The starting design was a 113-residue nanobody (VHH) directed at a bacterial DUF6883 domain-containing protein.

Target sequence: MILPRSAEAVIDLTKLCDYCLNSEHPRGKHKARVFESSIGMTADHAEELSALILDGIRLGECYAGVEDMYGIRYFVDFTLHFREAAAEIRTAWIVRKSEGFPRLTTCYLK

Starting binder sequence: DVQLQASGGGSVQAGGSLRLSCVASQNIFSKYASGWYRQVPGSQRERVALIGRKSINYAGSVEGRFTISRDNAKNSIYLQMNNLKPEDSAVYYCRAVGLRQYWGQGTQVTVSS

Predicted complex (target, then binder):
């Protein structure tokens, strides 16, 4: 399936630069180190990663997760190309009941 | 709400140059990922150039020929396109990625051989 309303998906850049790509984050540092070691991507590339994710989810394979009190969660997996490297990325999304569009919760290379 | 206005397209012979401009209604280019995309009818929109706070990235097919730039005082980004080829013919769109995605309307570039 395709992520519902993927054209309206939003990414808070602080999620990328302060968490997903932040090698100093208590919980995210291992994910961030994989981005750097695998494809050379660091927090300096948060804006690029945001744009690449929004492009990739338009065609990426979407898996419905669970619904909870906050909304419905989804995963979208696709091949992320950066410079001369490529890796499989998992992106996690929530469609909050109050919002109706997908919002990125995390991402990491598989 | 943010609006993007793209301009500067036109017809040119192969080897020629064009400069595209994109003006935002608010000051967003200093903070957000911004860039140029192009689309030929029947194909997916292709990323051409992307500019962030600390990095610029080009599609391999345009590297060395195209230059993206930003003027924060004018709320604008630009695409200088040199040594144009017929395969560069497309509708070009500017984009800004903040909390939301913002797209300009397209501007047509046509390169004749």

Residues are numbered sequentially along each chain, not by an antibody scheme. Every structure here was modelled, and every binding outcome is a prediction from those models rather than a measurement.

The binder lay against an acidic, largely helical face of the target. From CDR2, R53 and K54 formed salt bridges with target E47 and D44, while S55 and N57 hydrogen-bonded to target E48. Binder Y37, R47 and R95 converged on target D55, the tyrosine through a hydrogen bond and the arginines through salt bridges. Binder A33 rested on target E47, and binder L50 and V97 on target A51. In CDR3, L99 touched target V10, and Q101 lay against target L54 while hydrogen-bonding to the backbone of target A7.

Substitutions always refer to the binder. Each variant was compared with the baseline, the best design up to that point.

## Variant 1: Y32H, R53N, K54R, L99V

Against the target, the form carrying Y32H, R53N, K54R and L99V was predicted to perform far worse than the baseline. Binder Y32, in CDR1, had only grazed target E47, whereas R53 and K54 had supplied both CDR2 salt bridges and L99 had touched target V10. The variant could not be placed reliably. Removing the charge opposite target E47 may have hurt, but no single substitution could be blamed.

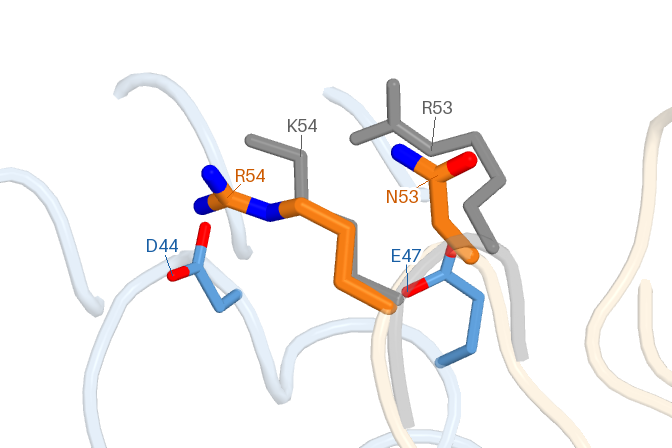
K54R and R53N laid onto the earlier pose near target D44 and E47, with old side chains gray, new ones orange and target residues blue. In every panel, a dashed line is a polar contact in that particular model; only those that persist from model to model count as bonds in the text.

## Variant 2: L50Y, K54A, L99F, R100G

Carrying L50Y, K54A, L99F and R100G, the binder formed a much weaker predicted interaction, with no dependable pose. Alanine could not keep the salt bridge to target D44, and aromatic rings replaced the leucines that had met target A51 and V10. Binder R100 had scarcely reached target V10. Lost charge and added bulk were both plausible causes.

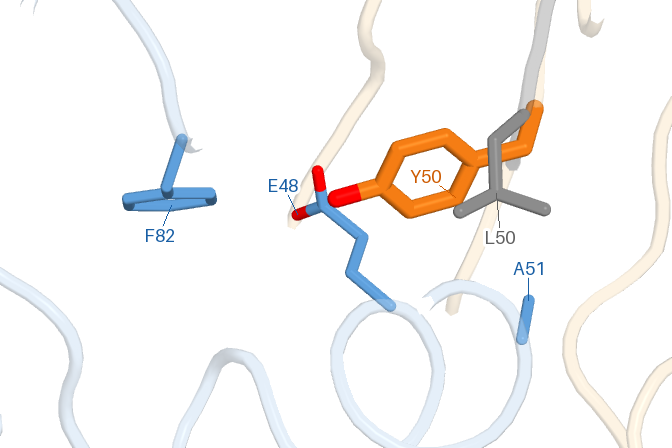
L50Y laid onto the earlier pose, with target E48, A51 and F82.

## Variant 3: V97H

Relative to the baseline, V97H weakened the predicted interaction sharply. The CDR3 valine had rested on the methyl group of target A51, and with histidine the model found no settled arrangement. A larger, more polar ring probably fitted poorly against this small nonpolar spot on the helix.

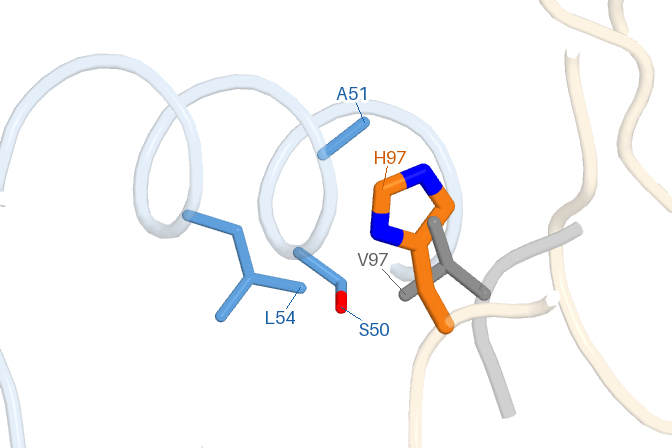
V97H with target S50, A51 and L54.

## Variant 4: L50I

With L50I in place, the binder was expected to bind about as well as the baseline. Leucine had contacted target A51, whereas isoleucine leaned on target E48 and L52. The two aliphatic side chains are the same size and apparently traded one patch for another of similar value. Leucine was retained.

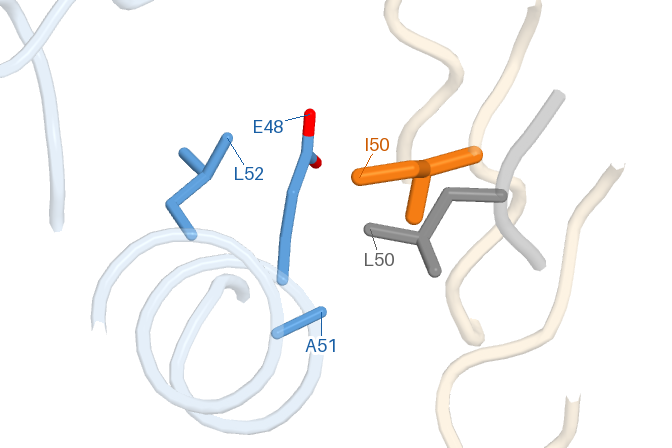
L50I with target E48, A51 and L52.

## Variant 5: Y32F, K54R, G98S, L99F

The combination of Y32F, K54R, G98S and L99F was predicted to bind more loosely than the baseline. Binder Y32 and G98 had only brushed target E47 and I11, while K54 had paired with target D44 and L99 had met target V10. Although arginine preserved the charge at position 54, the pose was uncertain, and the contacts did not reveal the cause. The starting design remained the baseline.

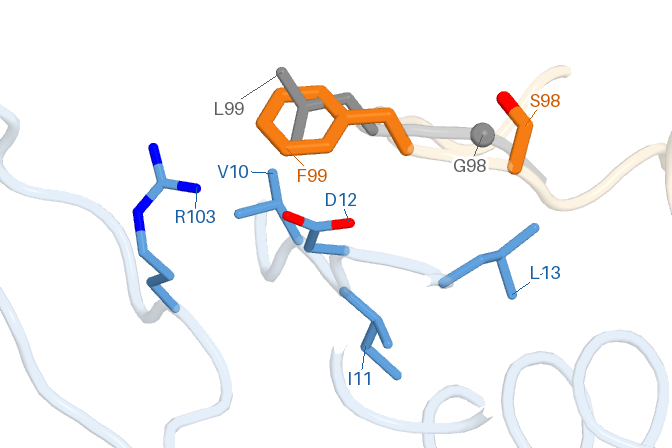
L99F and G98S with target V10, I11, D12, L13 and R103.

## Variant 6: N57M

Modelled in complex with the target, the N57M variant appeared to be a stronger binder. The CDR2 asparagine had hydrogen-bonded to target E48, and methionine gave that up to reach target L52 and F82. Covering these hydrophobic side chains with a long, flexible nonpolar one was probably worth more than the hydrogen bond. N57M was carried into the baseline.

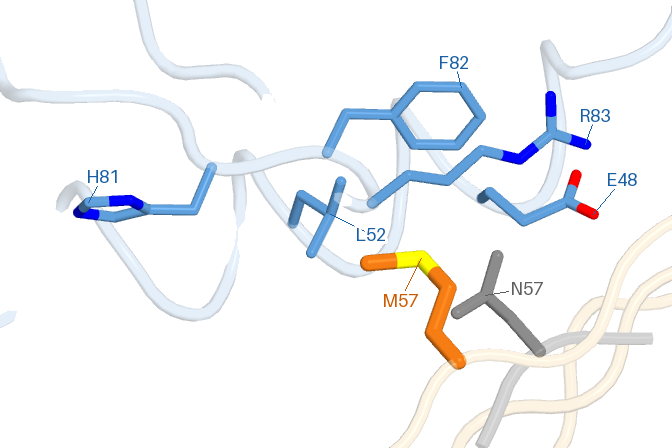
N57M with target E48, L52, H81, F82 and R83.

## Variant 7: Q101V

The Q101V form performed far worse than the new baseline in the prediction. Glutamine had lain against target L54, but valine yielded no trustworthy complex. Its short, branched side chain lacked both the reach of glutamine and the amide that had bonded to the target backbone in the starting model.

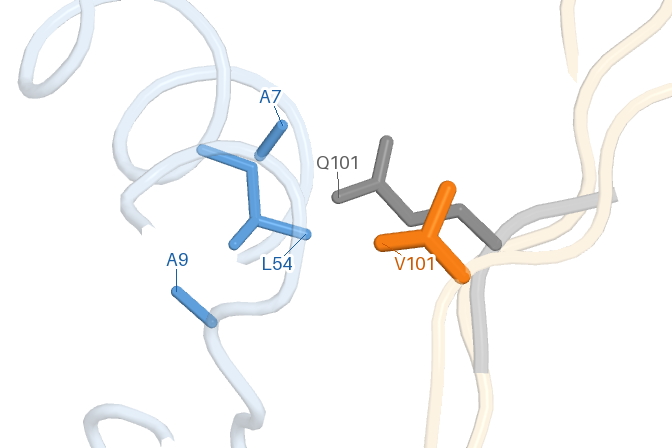
Q101V with target A7, A9 and L54.

## Variant 8: Q101L

Carrying Q101L, the binder also made a far weaker predicted interaction, and its placement was unresolved. Leucine is closer to glutamine in size and might have suited target L54. Its failure suggested that nonpolar contact alone was insufficient here and that the amide mattered.

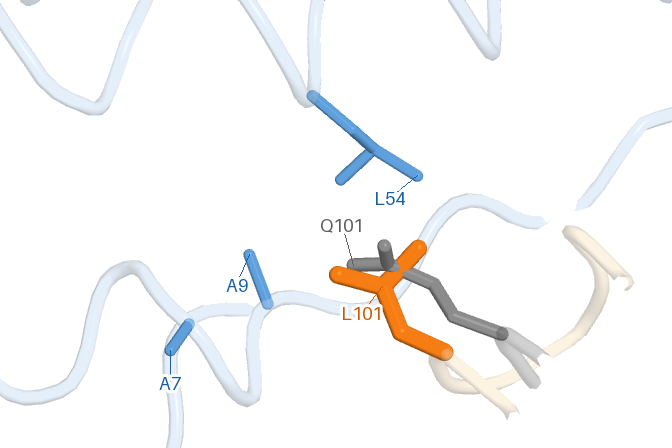
Q101L with target A7, A9 and L54.

## Variant 9: S55H

S55H made the predicted interaction neither stronger nor weaker. Serine had hydrogen-bonded to target E48, whereas histidine bonded to target H45 and lay against both residues. The backbone of binder R53 gained a hydrogen bond to target E47, but binder V97 lost contact with target A51. Gains and losses seemed to cancel, and the baseline kept serine.

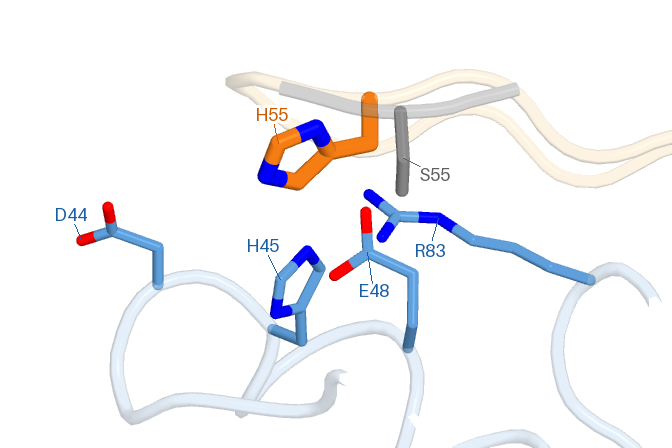
S55H with target D44, H45, E48 and R83.

## Variant 10: A33L

With A33L in place, the binder was expected to bind far worse. The CDR1 alanine had sat on target E47. Leucine reached target A51 as well, but the pose shifted. The binder gained hydrogen bonds to target E47 from S55 and the R53 backbone, and its V97 met target L54. However, binder L50, R53 and K54 lost their packing against target A51, E47 and D44, respectively. The extra bulk probably levered CDR2 out of position.

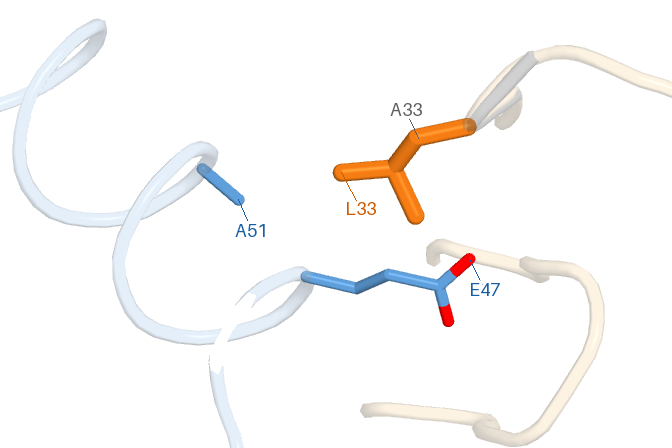
A33L with target E47 and A51, the old binder laid onto the new pose.

## Variant 11: R53K, S55H, R95K, L99V

Together, R53K, S55H, R95K and L99V were predicted to bind more tightly than the baseline. Binder R53 had formed a salt bridge with target E47 and a hydrogen bond to the backbone of target D44. K53 made neither, but still lay against E47 and bonded to it through its own backbone. Binder H55 replaced the serine's hydrogen bond to target E48 with packing on target H45 and E48, and K95 preserved the salt bridge to target D55.

Binder L99 had covered target V10 and D12, whereas V99 hardly reached V10. The pose shifted, and binder V97 left target A51. With so many contacts lost, the gain was not readily explained, and no one substitution could be credited. All four were carried forward.

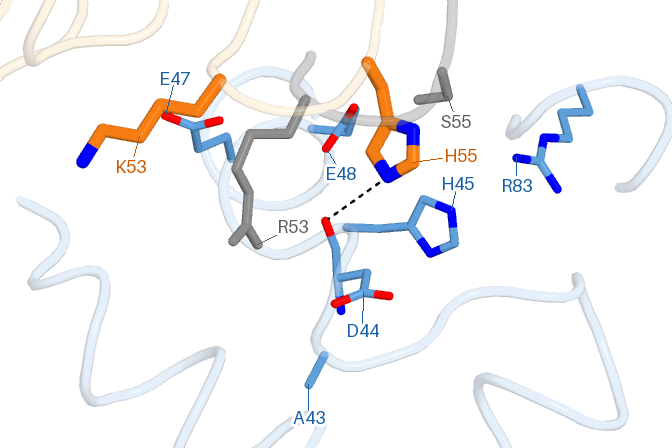
S55H and R53K with target A43, D44, H45, E47, E48 and R83.

## Variant 12: A33T, K53R, M57N, Q101D

The variant combining A33T, K53R, M57N and Q101D appeared a much weaker binder in the model, which gave no reliable complex. It enlarged the alanine beside target E47, restored arginine at position 53 and removed the methionine that had covered target E48, L52 and F82. It also put a shorter, acidic side chain where glutamine had contacted target L54 and the A7 backbone. Earlier single substitutions made positions 33, 57 and 101 all suspects.

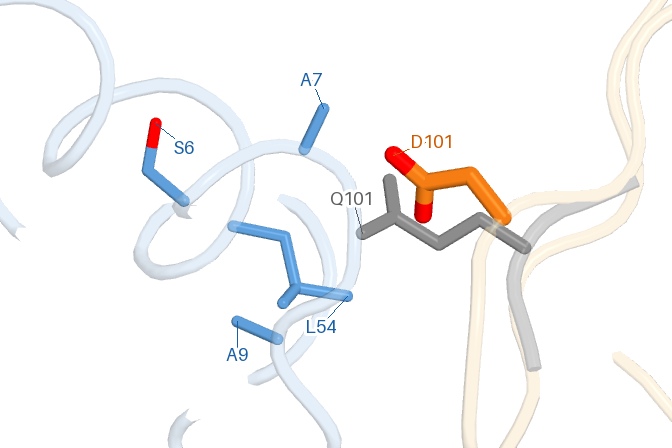
Q101D laid onto the earlier pose, with target S6, A7, A9 and L54.

## Variant 13: A33L

On this baseline, the A33L form was predicted to perform worse. Leucine contacted only target E47, as alanine had. Binder H55 gained packing on target D44 and a hydrogen bond to target E48, but binder L50 lost target E48 and A51, and binder K53 no longer lay against target E47. As before, bulk at position 33 seemed to disturb the neighbouring CDR2 contacts.

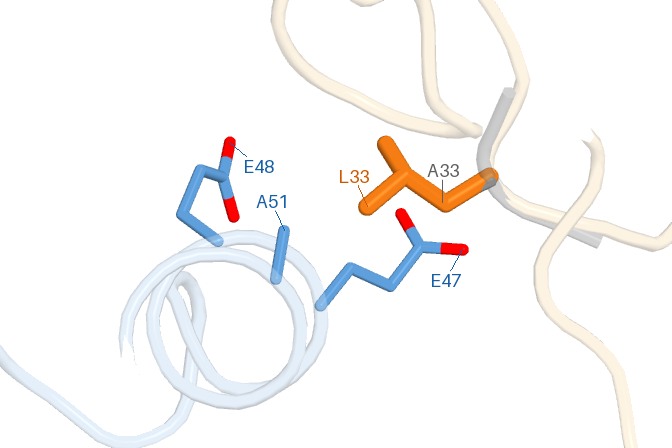
A33L with target E47, E48 and A51.

## Variant 14: Q101V

Carrying Q101V, the binder again formed a far weaker predicted interaction and could not be positioned with confidence. In this baseline, glutamine both touched target L54 and hydrogen-bonded to the backbone of target A7. A valine side chain cannot make that bond, and the CDR2 and CDR3 changes since its earlier test evidently did not compensate.

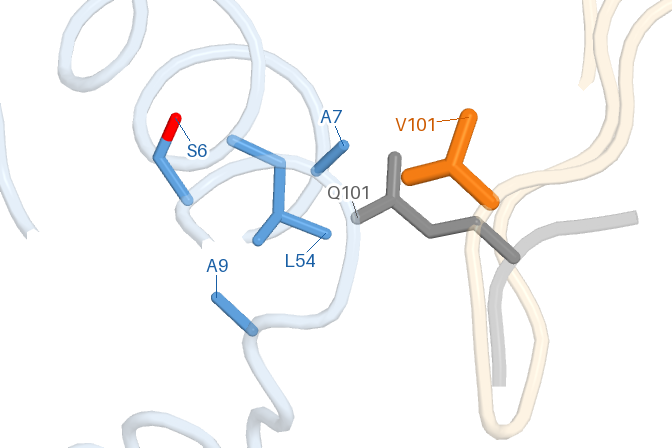
Q101V with target S6, A7, A9 and L54.

## Variant 15: H55S

Reverting to serine with H55S weakened the predicted interaction. Histidine had packed against target H45 and E48, whereas serine hydrogen-bonded to E48 through both side chain and backbone. Binder V97 regained target A51, but K54 lost its salt bridge to target D44 and M57 lost contact with target E48. Histidine had been neutral in variant 9, so its value apparently depended on the surrounding substitutions and pose.

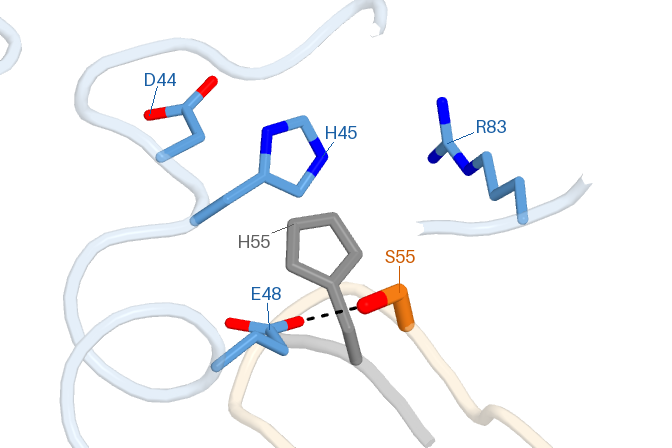
H55S with target D44, H45, E48 and R83.

## Variant 16: K53Y

With K53Y in place, the binder was expected to bind far worse, and no convincing pose emerged. Lysine had lain along target E47 and bonded to it through the backbone. Tyrosine removed a positive charge from beside an acidic surface and introduced a rigid ring. Either could explain why it failed where arginine and lysine had both served.

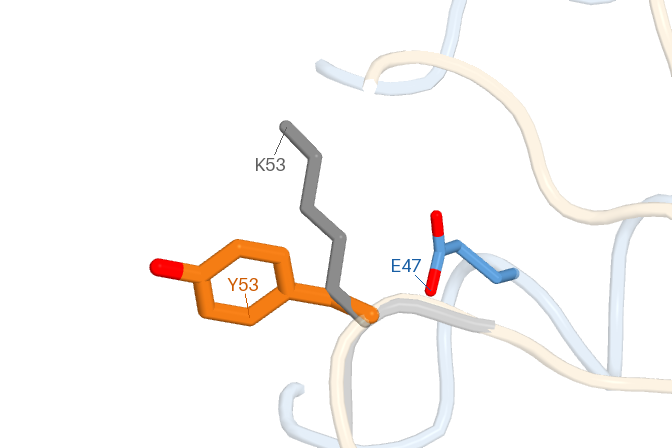
K53Y laid onto the earlier pose, with target E47.

## Variant 17: Q101M

Q101M was predicted to bind far more loosely than the baseline, leaving the binder's placement uncertain. Methionine approximates glutamine in length and flexibility and could in principle have reached target L54, but it has no amide to offer the backbone of target A7. Together with valine and leucine, it pointed to a need for hydrogen bonding at this position.

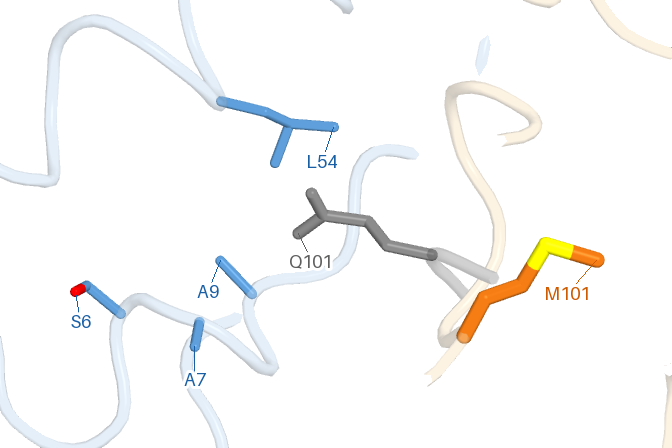
Q101M laid onto the earlier pose, with target S6, A7, A9 and L54.

## Variant 18: G52T

In the modelled complex, the G52T variant appeared to be a stronger binder. The CDR2 glycine had made only glancing contact with target E47. Threonine lay against target E47 and E48 and hydrogen-bonded to E48. Binder H55 also gained a hydrogen bond to target E48 and packing on target D44, although binder A33 lost contact with target E47. A compact hydroxyl-bearing side chain probably filled unused space while giving the glutamate a polar partner. G52T was carried forward.

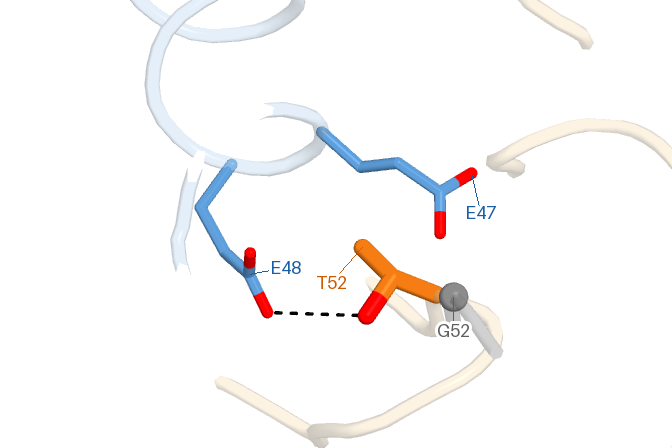
G52T with target E47 and E48.

## The resulting design

The best design overall was variant 18, carrying G52T, R53K, S55H, N57M, R95K and L99V. It was predicted to bind far better than the starting design, and its interface was modelled with confidence.

Final binder sequence: DVQLQASGGGSVQAGGSLRLSCVASQNIFSKYASGWYRQVPGSQRERVALITKKHIMYAGSVEGRFTISRDNAKNSIYLQMNNLKPEDSAVYYCKAVGVRQYWGQGTQVTVSS

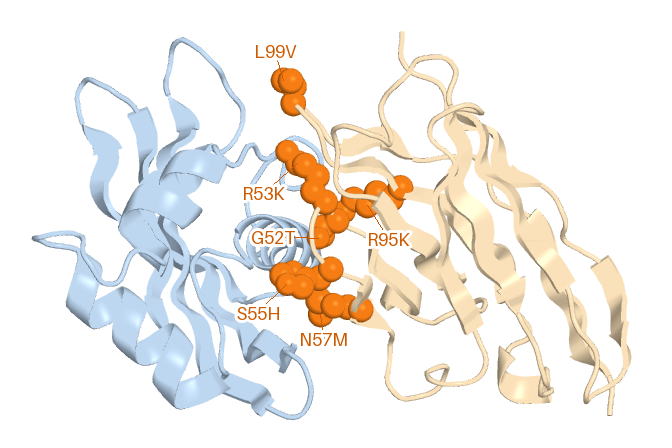
The whole final complex, with the target pale blue, the binder pale orange and side chains that differ from the start as orange spheres.

## What the predictions favored

The predictions favored a CDR2 fitted closely to target D44, H45, E47 and E48. That meant a small hydrogen-bonding threonine at binder position 52, basic residues at 53 and 54, and histidine at 55 in the later pose. Beside this polar cluster, a long nonpolar side chain at 57 reached target F82, and either leucine or isoleucine served at 50.

Target D55 was held throughout the comparison of starting and final models by binder Y37, R47 and a basic residue at 95, although the two framework positions were never varied. Framework Q44 also touched target L59 in the final model. At binder position 101, the predictions strongly favored glutamine, which could both lie against target L54 and bond to the backbone of target A7.

The changes to avoid were nonpolar replacements at 101, leucine's bulk at 33, histidine at 97 and tyrosine at 53. Added size was favored at 52 and 57, where it reached more of the target, and disfavored at 33, where it appeared to displace contacts already made.